The target is bacterial Immunity protein 26.

Target sequence: MPRIYKPGSFLRIPLADGSFGYGRVLKLPHDAYYDYRTDTPDSDLDRIASKPILLKIMVRHMEERAWELIGWRKLEEQFSQPIVQFMQDIGNFRDCTIFDTIGNSRRAEPQECVGLERSAVWEEVGVEQRLLDTFMGRPNDDVERLKVRLK

Starting nanobody, numbered sequentially along its chain: EVQLVESGGGLVEAGGSLRLSCVASGLTFSIFSMAWFRQVPGQEREFVSHIGSSGGYTYYADSVKGRFTISRDNAKNAMYLQMNELKPDDTAVYYCAASIYFAIDPDIPEYYQFWGQGTQVTVSS

Predicted complex (target, then binder):
């Protein structure tokens, strides 16, 4: 069953190596994830919220997954910024659109989408693997698959 | 600025029909999934129907299946709800909603980023 967190919720995320990552629920269904990994669980919201944002992606939360709600705060002003993503037509790689969470959109060439997040909804297990790969400085298979096609 | 504007509400006798429209501006309509929700004062919003960005995938609440038909015309930036065999229990304010996501859990209001102001539908017995 889908789980709906309140915007502003802090999530502690167990990673496969036994360490922990940390997320912040934004206007649904986006989460931000902190550039912060700990070997033991942290619940200090001031410390967690002081860390840089590593990435922002759309996530489907499920009741069955072991992410832990560890607190809540009203979202800081930095999170009011639009989140930019791209779409690319499956049958025509040149047909790209760049759009954001406040409703702006434009046609774009594939080269303009390099480095942008594809409009995709991540499952929690995929987020865990992406976070761990990022912290370890290694490529993530889902991120590679979701890069814009240039040809 | 994104705007969703509903129209077509009104007073109708039980068994009657109404057609709601939602016209969108300030967004690229064809990339959005669209939905209708309804609300009676003092109650939570209730899912009515959802349509995918291309019009291919439609979902209906059990309470309206077979009576209501959702459609969209991407050339006109419009979504519609044809409501037939109306019952007093259909009385509510009807809201148009838009989401930048494909229909993942179409009945969850929090997944919709843009909302209209609503149009009143009243079904008398």
């Amino acid at each position: 069953m889908p789980r709906i967190y309140k915007p502003g919720s802090f999530l502690r995320i167990p990673l496969a190596d036994g360490s922990f990552g940390y997320g912040r629920v934004l206007k649904l269904p986006h989460d931000a994830y902190y550039d912060y990994r700990t070997d033991t669980p942290d619940s200090d919201l001031d410390r967690i919220a002081s860390k840089p944002i590593l990435l922002k992606i759309m996530v489907r939360h499920m009741e069955e997954r072991a992410w832990e709600l560890i607190g809540w705060r009203k979202l800081e002003e930095q999170f009011s910024q639009p989140i930019v993503q791209f779409m690319q037509d499956i049958g025509n790689f040149r047909d790209c659109t760049i759009f954001d969470t406040i409703g702006n959109s434009r046609r774009a060439e594939p080269q303009e989408c390099v480095g942008l997040e594809r409009s995709a909804v991540w499952e929690e297990v995929g987020v865990e693997q992406r976070l761990l790969d990022t912290f370890m400085g290694r490529p993530n298979d889902d991120v590679e698959r979701l890069k814009v096609r240039l040809k | 600025e994104v705007q969703l504007v509903e129209s077509g509400g009104g007073l109708v006798e039980a068994g009657g029909s109404l057609r709601l429209s939602c016209v969108a501006s300030g967004l690229t309509f064809s990339i959005f999934s669209m939905a209708w929700f309804r609300q009676v004062p003092g109650q939570e919003r209730e899912f009515v129907s959802h349509i995918g960005s291309s019009g291919g995938y439609t979902y209906y609440a059990d309470s309206v299946k077979g009576r209501f038909t959702i459609s969209r015309d991407n050339a006109k930036n419009a979504m519609y709800l044809q409501m037939n065999e109306l019952k007093p229990d259909d009385t509510a304010v009807y809201y148009c909603a838009a989401s930048i996501y494909f229909a993942i859990d179409p009945d969850i209001p929090e997944y919709y980023q843009f909302w209209g102001q609503g149009t009143q539908v009243t079904v008398s017995s």

All structures and outcomes here are computed predictions, and none has been confirmed by experiment.

## Mutant 1

Changing the binder's glutamate 110 to glutamine and glutamine 113 to histidine makes predicted binding suffer. In the starting design, both sit in CDR3: Glu110 lies against target Ile4 and Leu28, and Gln113 hydrogen-bonds to the Leu28 backbone. The mutant cannot be placed reliably, so neither substitution can be singled out. The starting design remains the baseline.

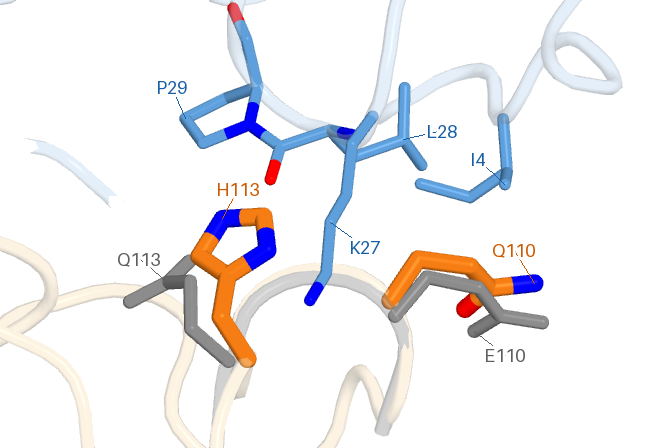
Glutamate 110 to glutamine and glutamine 113 to histidine, overlaid on the starting pose, with old side chains gray, new ones orange, and target Ile4, Lys27, Leu28 and Pro29 blue. The close-ups each come from a single predicted structure, whose polar contacts are dashed; the text follows the consensus of the predictions, so the two can differ.

## Mutant 2

Introducing tyrosine 101 to arginine, aspartate 105 to phenylalanine and glutamine 113 to histidine greatly raises predicted affinity. Tyr101 lay against target Pro29, Met58 and Val121; Arg101 instead meets Met87 and Phe99 and hydrogen-bonds to the side chain and backbone of Ser119. Phe105 trades a salt bridge with target Arg60 for packing against Pro2, Arg60 and Met62. His113 keeps the backbone bond to target Leu28 and adds contact with Lys27.

The binder also shifts, bringing its Phe102 onto target Val121 and its Ile104 onto target Pro29. Broader nonpolar packing and arginine's long reach plausibly contribute, though the credit cannot be divided. All three substitutions enter the baseline.

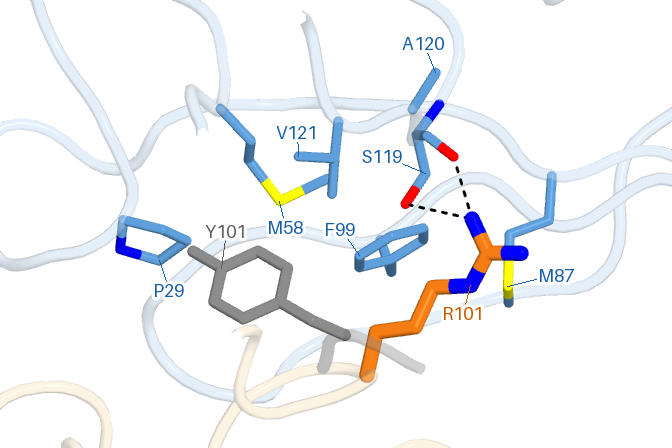
Tyrosine 101 to arginine, among target Pro29, Met58, Met87, Phe99, Ser119 and Val121.

## Mutant 3

Against this baseline, leucine 27 to phenylalanine, arginine 101 to glutamine and phenylalanine 105 to serine sharply lower modelled affinity. Binder Leu27 only grazed target Gly103, whereas Arg101 and Phe105 were well engaged. No dependable complex emerges, but shortening those two side chains could cost the bonds to target Ser119 and the packing around Met62.

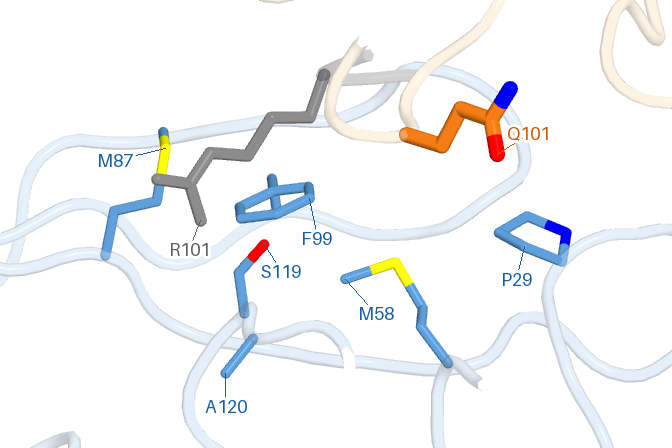
Arginine 101 to glutamine, overlaid on the baseline pose near target Met87, Phe99 and Ser119.

## Mutant 4

With isoleucine 104 to tryptophan, phenylalanine 105 to leucine and tyrosine 111 to aspartate, predicted binding suffers badly. Binder Ile104 fitted against target Pro29, Arg60 and Val121, next to binder Phe105, while Tyr111 covered target Ile4, Leu28 and Pro29. The new arrangement is uncertain. Tryptophan may crowd its site, and aspartate would bring a charge to a nonpolar patch.

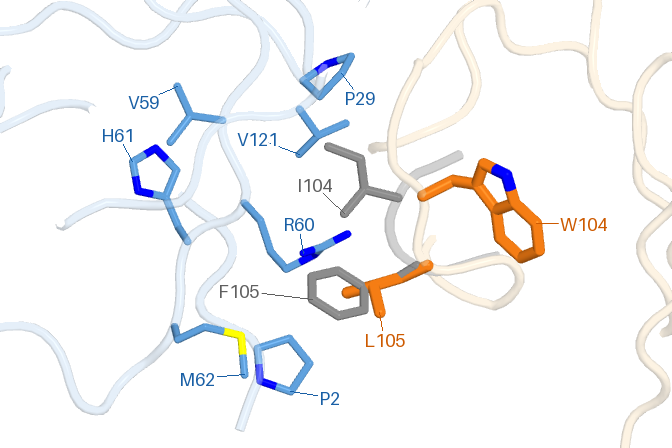
Isoleucine 104 to tryptophan and phenylalanine 105 to leucine, overlaid on the baseline pose by target Pro2, Pro29, Arg60, Met62 and Val121.

## Mutant 5

Introducing leucine 27 to arginine, isoleucine 100 to threonine and glutamate 110 to aspartate greatly lowers expected affinity. The original residues touched target Gly103 (lightly), Phe99 and Ile4, respectively. Threonine would offer the Phe99 ring less hydrocarbon, and aspartate might fall short of Ile4, but without a trustworthy structure these remain inferences.

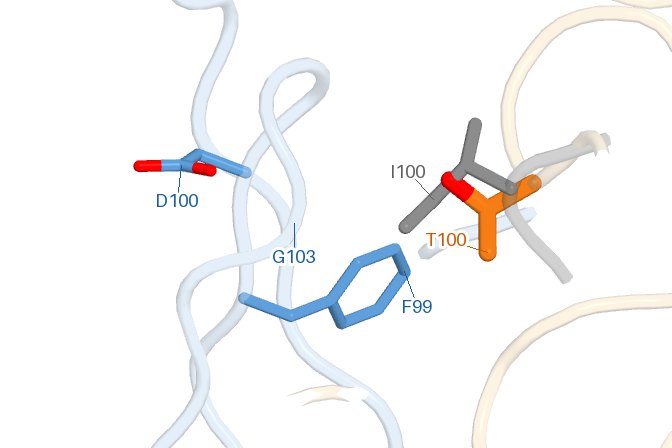
Isoleucine 100 to threonine, overlaid on the baseline pose beside target Phe99, Asp100 and Gly103.

## Mutant 6

Relative to the baseline, phenylalanine 32 to isoleucine and phenylalanine 114 to leucine lower computed affinity steeply. The binder's rings rested on neighbouring target residues, Phe32 on Gly103 and Phe114 on Ile102. Both replacements are still hydrophobic, so size or shape may matter here, although their own contacts are unresolved.

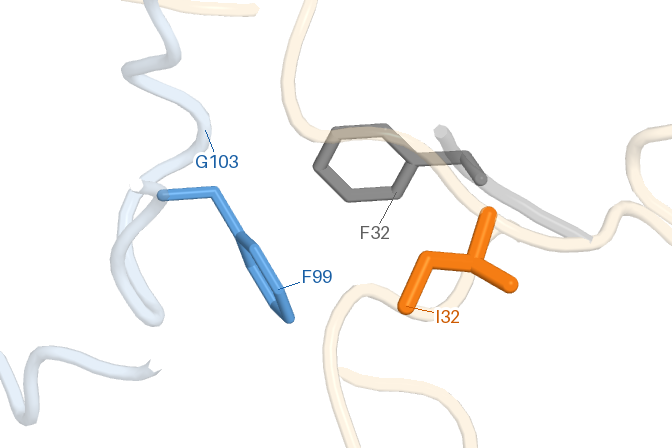
Phenylalanine 32 to isoleucine, overlaid on the baseline pose near target Phe99 and Gly103.

## Mutant 7

On changing threonine 28 to histidine and phenylalanine 105 to valine, modelled binding suffers heavily. Binder Thr28 hydrogen-bonded to target Ser105, while the binder's own Phe105 spanned target Pro2, Arg60 and Met62. The mutant finds no convincing orientation. Histidine may not reproduce the hydroxyl's geometry, and valine is probably too short for that span.

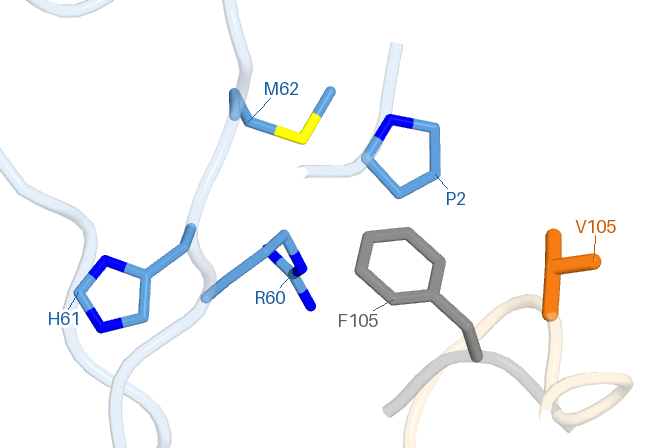
Phenylalanine 105 to valine, overlaid on the baseline pose against target Pro2, Arg60 and Met62.

## Mutant 8

Introducing isoleucine 108 to valine and phenylalanine 114 to glutamate strongly lowers predicted affinity. Binder Ile108 contacted target Ile4, and binder Phe114 contacted target Ile102. The mutant's placement is unclear, but trimming one hydrophobic contact and putting a carboxylate at the other could each be costly.

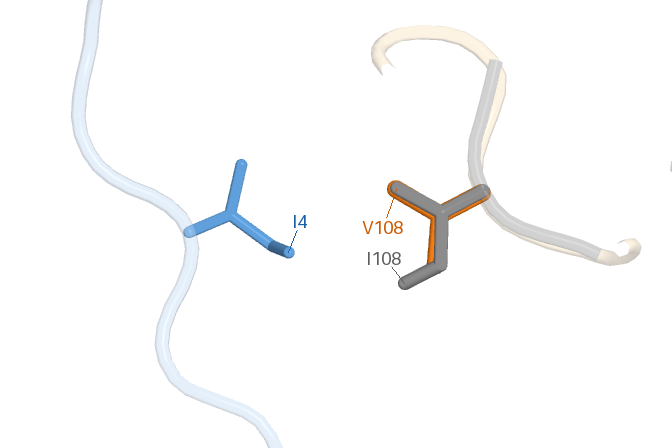
Isoleucine 108 to valine, overlaid on the baseline pose beside target Ile4.

## Mutant 9

Compared with the baseline, leucine 27 to glutamine and isoleucine 108 to phenylalanine raise predicted affinity. Where Leu27 merely brushed target Gly103, Gln27 settles against Gly103 and Asn104, a polar edge that may suit an amide better. Phe108 keeps the same partner, target Ile4, perhaps covering it more fully. Either could account for the gain, and both join the baseline.

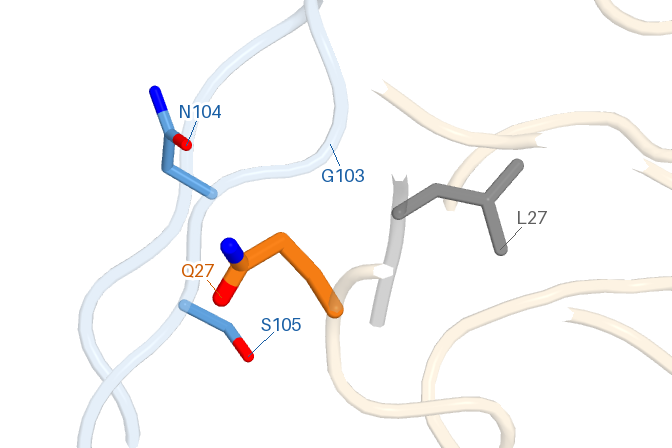
Leucine 27 to glutamine, alongside target Gly103, Asn104 and Ser105.

## Mutant 10

With isoleucine 100 to leucine and tyrosine 111 to histidine, computed binding suffers severely. Binder Ile100 leaned on target Phe99, and Tyr111 on target Ile4, Leu28 and Pro29. Leucine branches differently, and histidine is smaller and more polar than tyrosine. Either might loosen the fit, but no reliable geometry is available to tell.

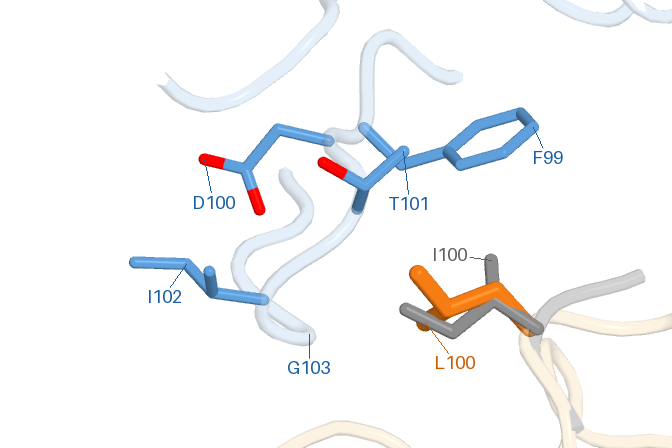
Isoleucine 100 to leucine, overlaid on the baseline pose along target Phe99 through Gly103.

## Mutant 11

Introducing arginine 101 to tyrosine and phenylalanine 102 to methionine greatly lowers modelled affinity. In this baseline, Arg101 lies against target Met87, Phe99 and Ser119, and Phe102 against target Met58 and Val121. The new contacts are uncertain. Since Tyr101 originally occupied the Met58 and Val121 patch, restoring it might compete with binder residue 102.

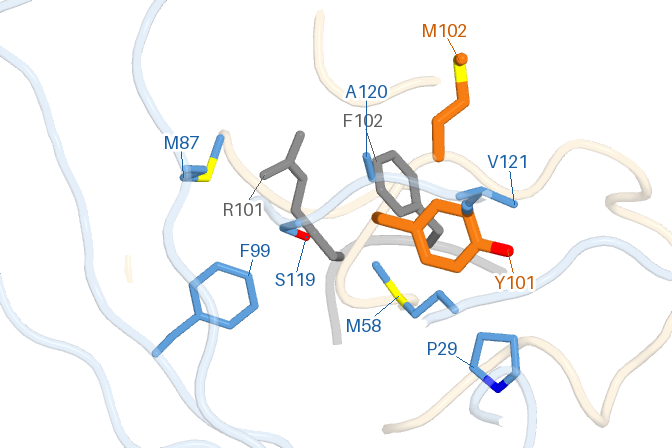
Arginine 101 to tyrosine and phenylalanine 102 to methionine, among target Met58, Met87, Phe99, Ser119 and Val121.

## Mutant 12

Against the baseline, phenylalanine 105 to tyrosine, histidine 113 to leucine and phenylalanine 114 to tryptophan sharply lower expected affinity. Phe105 nestled among target Pro2, Ile4, Arg60 and Met62, His113 bonded to the target's Leu28 backbone, and Phe114 now only skimmed target Ile102 and Gly103. Leucine's side chain cannot hydrogen-bond and the larger aromatics may not fit, though the complex is too ill-defined to confirm this.

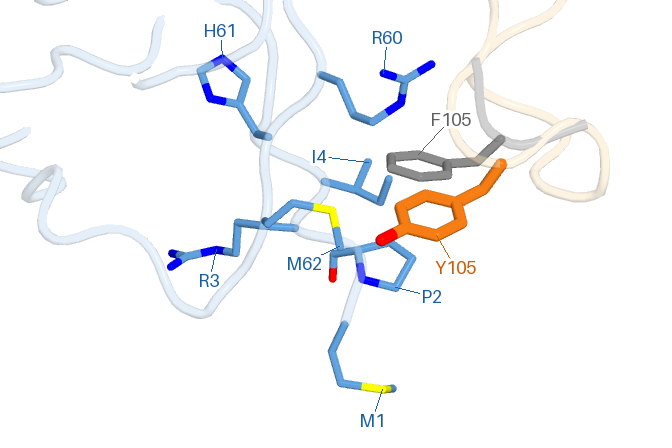
Phenylalanine 105 to tyrosine, overlaid on the baseline pose among target Pro2, Ile4, Arg60 and Met62.

## Mutant 13

On changing isoleucine 31 to lysine, isoleucine 100 to valine and arginine 101 to tyrosine, predicted binding suffers greatly. All three original residues converged on target Phe99, with Ile31 also reaching target Met87 and Ser105. No credible binding mode appears. Adding a charge while reshaping its neighbours could disrupt this largely nonpolar cluster.

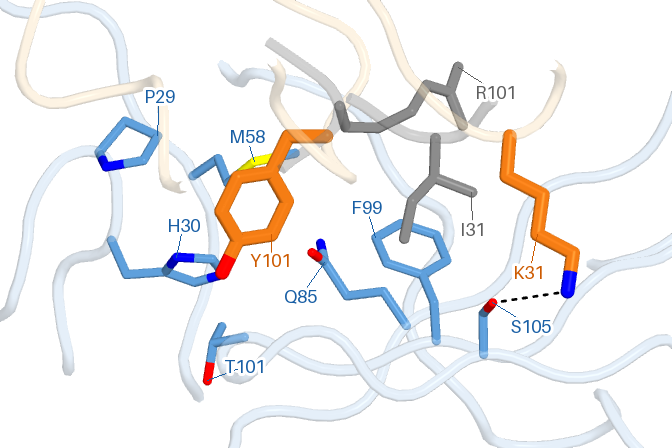
Arginine 101 to tyrosine and isoleucine 31 to lysine, with target Pro29, Met58, Phe99 and Ser105.

## Mutant 14

Introducing isoleucine 31 to leucine, phenylalanine 108 to leucine and tyrosine 111 to leucine lowers computed affinity by a wide margin. Binder Ile31 sat against target Met87, Phe99 and Ser105, and both aromatics shared target Ile4. The leucines cannot be positioned with confidence, but hydrophobicity alone seems insufficient at one or more of these sites.

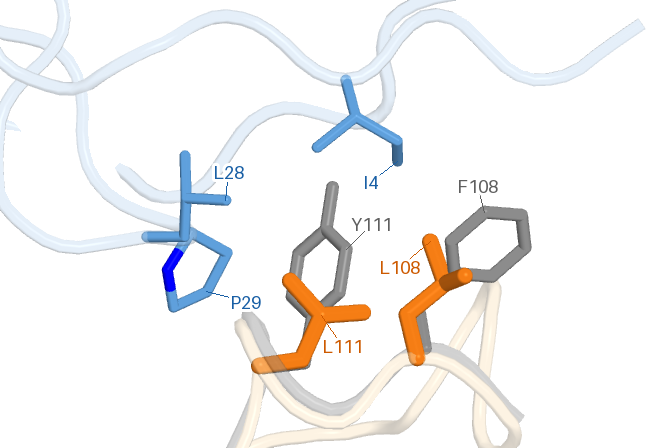
Phenylalanine 108 to leucine and tyrosine 111 to leucine, overlaid on the baseline pose by target Ile4, Leu28 and Pro29.

## Mutant 15

Relative to the baseline, arginine 101 to tyrosine and tyrosine 111 to phenylalanine greatly lower predicted affinity. The docking is unresolved, but Phe111 retains the ring that covered target Ile4, Leu28 and Pro29. Suspicion therefore falls on losing arginine's fit against target Met87, Phe99 and Ser119, although that substitution is not isolated and the Tyr111 hydroxyl could matter.

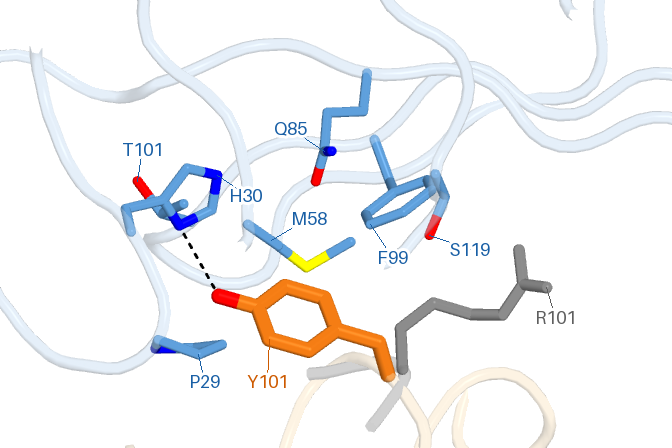
Arginine 101 to tyrosine, near target Pro29, Met58, Phe99 and Ser119.

## Mutant 16

With isoleucine 104 to valine and phenylalanine 105 to glutamine, modelled binding suffers. Val104 preserves the contacts with target Pro29, Arg60 and Val121. Gln105 still meets target Pro2 and Ile4 but loses Arg60 and Met62. The missing ring is the likelier cause, though the smaller valine may contribute, and the baseline stands.

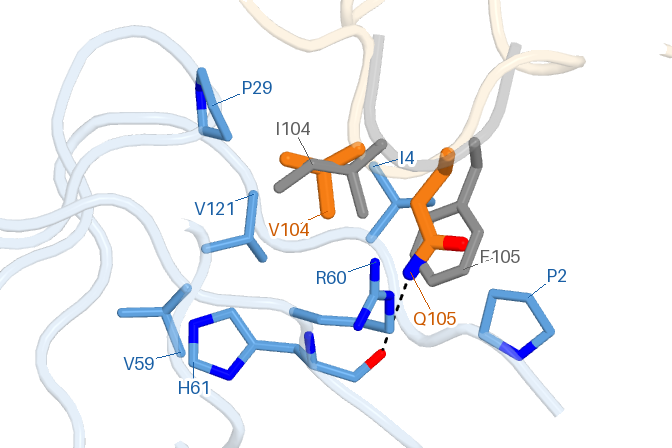
Isoleucine 104 to valine and phenylalanine 105 to glutamine, among target Pro2, Ile4, Pro29, Arg60 and Val121.

## What the target favors

The best design is mutant 9, which carries Gln27, Arg101, Phe105, Phe108 and His113. It is predicted to bind far better than the start, with moderate confidence in its interface.

Final sequence: EVQLVESGGGLVEAGGSLRLSCVASGQTFSIFSMAWFRQVPGQEREFVSHIGSSGGYTYYADSVKGRFTISRDNAKNAMYLQMNELKPDDTAVYYCAASIRFAIFPDFPEYYHFWGQGTQVTVSS

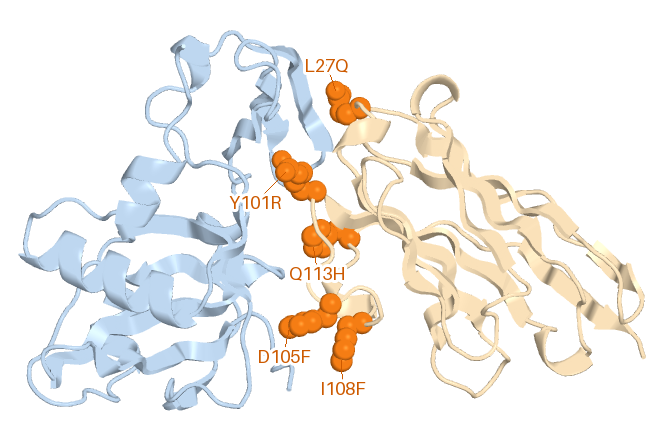
The whole final complex, with the target pale blue, the binder pale orange and side chains that differ from the start as orange spheres.

The predictions favor an interface carried mostly by CDR3, with large nonpolar side chains. Aromatics at binder positions 105, 108 and 111 surround target Ile4, with Phe105 extending to target Arg60 and Met62. Binder Phe102 and Ile104 cover target Met58, Val121 and Pro29. Around target Phe99, the preferred set is isoleucine at binder positions 31 and 100 with a long arginine at 101.

Polar groups suit the edges: binder Gln27 beside target Asn104, Thr28 bonded to target Ser105, and His113 bonded to the target's Leu28 backbone.

The predictions argue against replacing Arg101, shrinking the binder's aromatic contacts, including Phe32 and Phe114, or putting new charges on the nonpolar patches. Even conservative swaps often fare poorly, suggesting that shape matters alongside chemistry. Because every mutant combines substitutions, the preference at any single position remains an inference.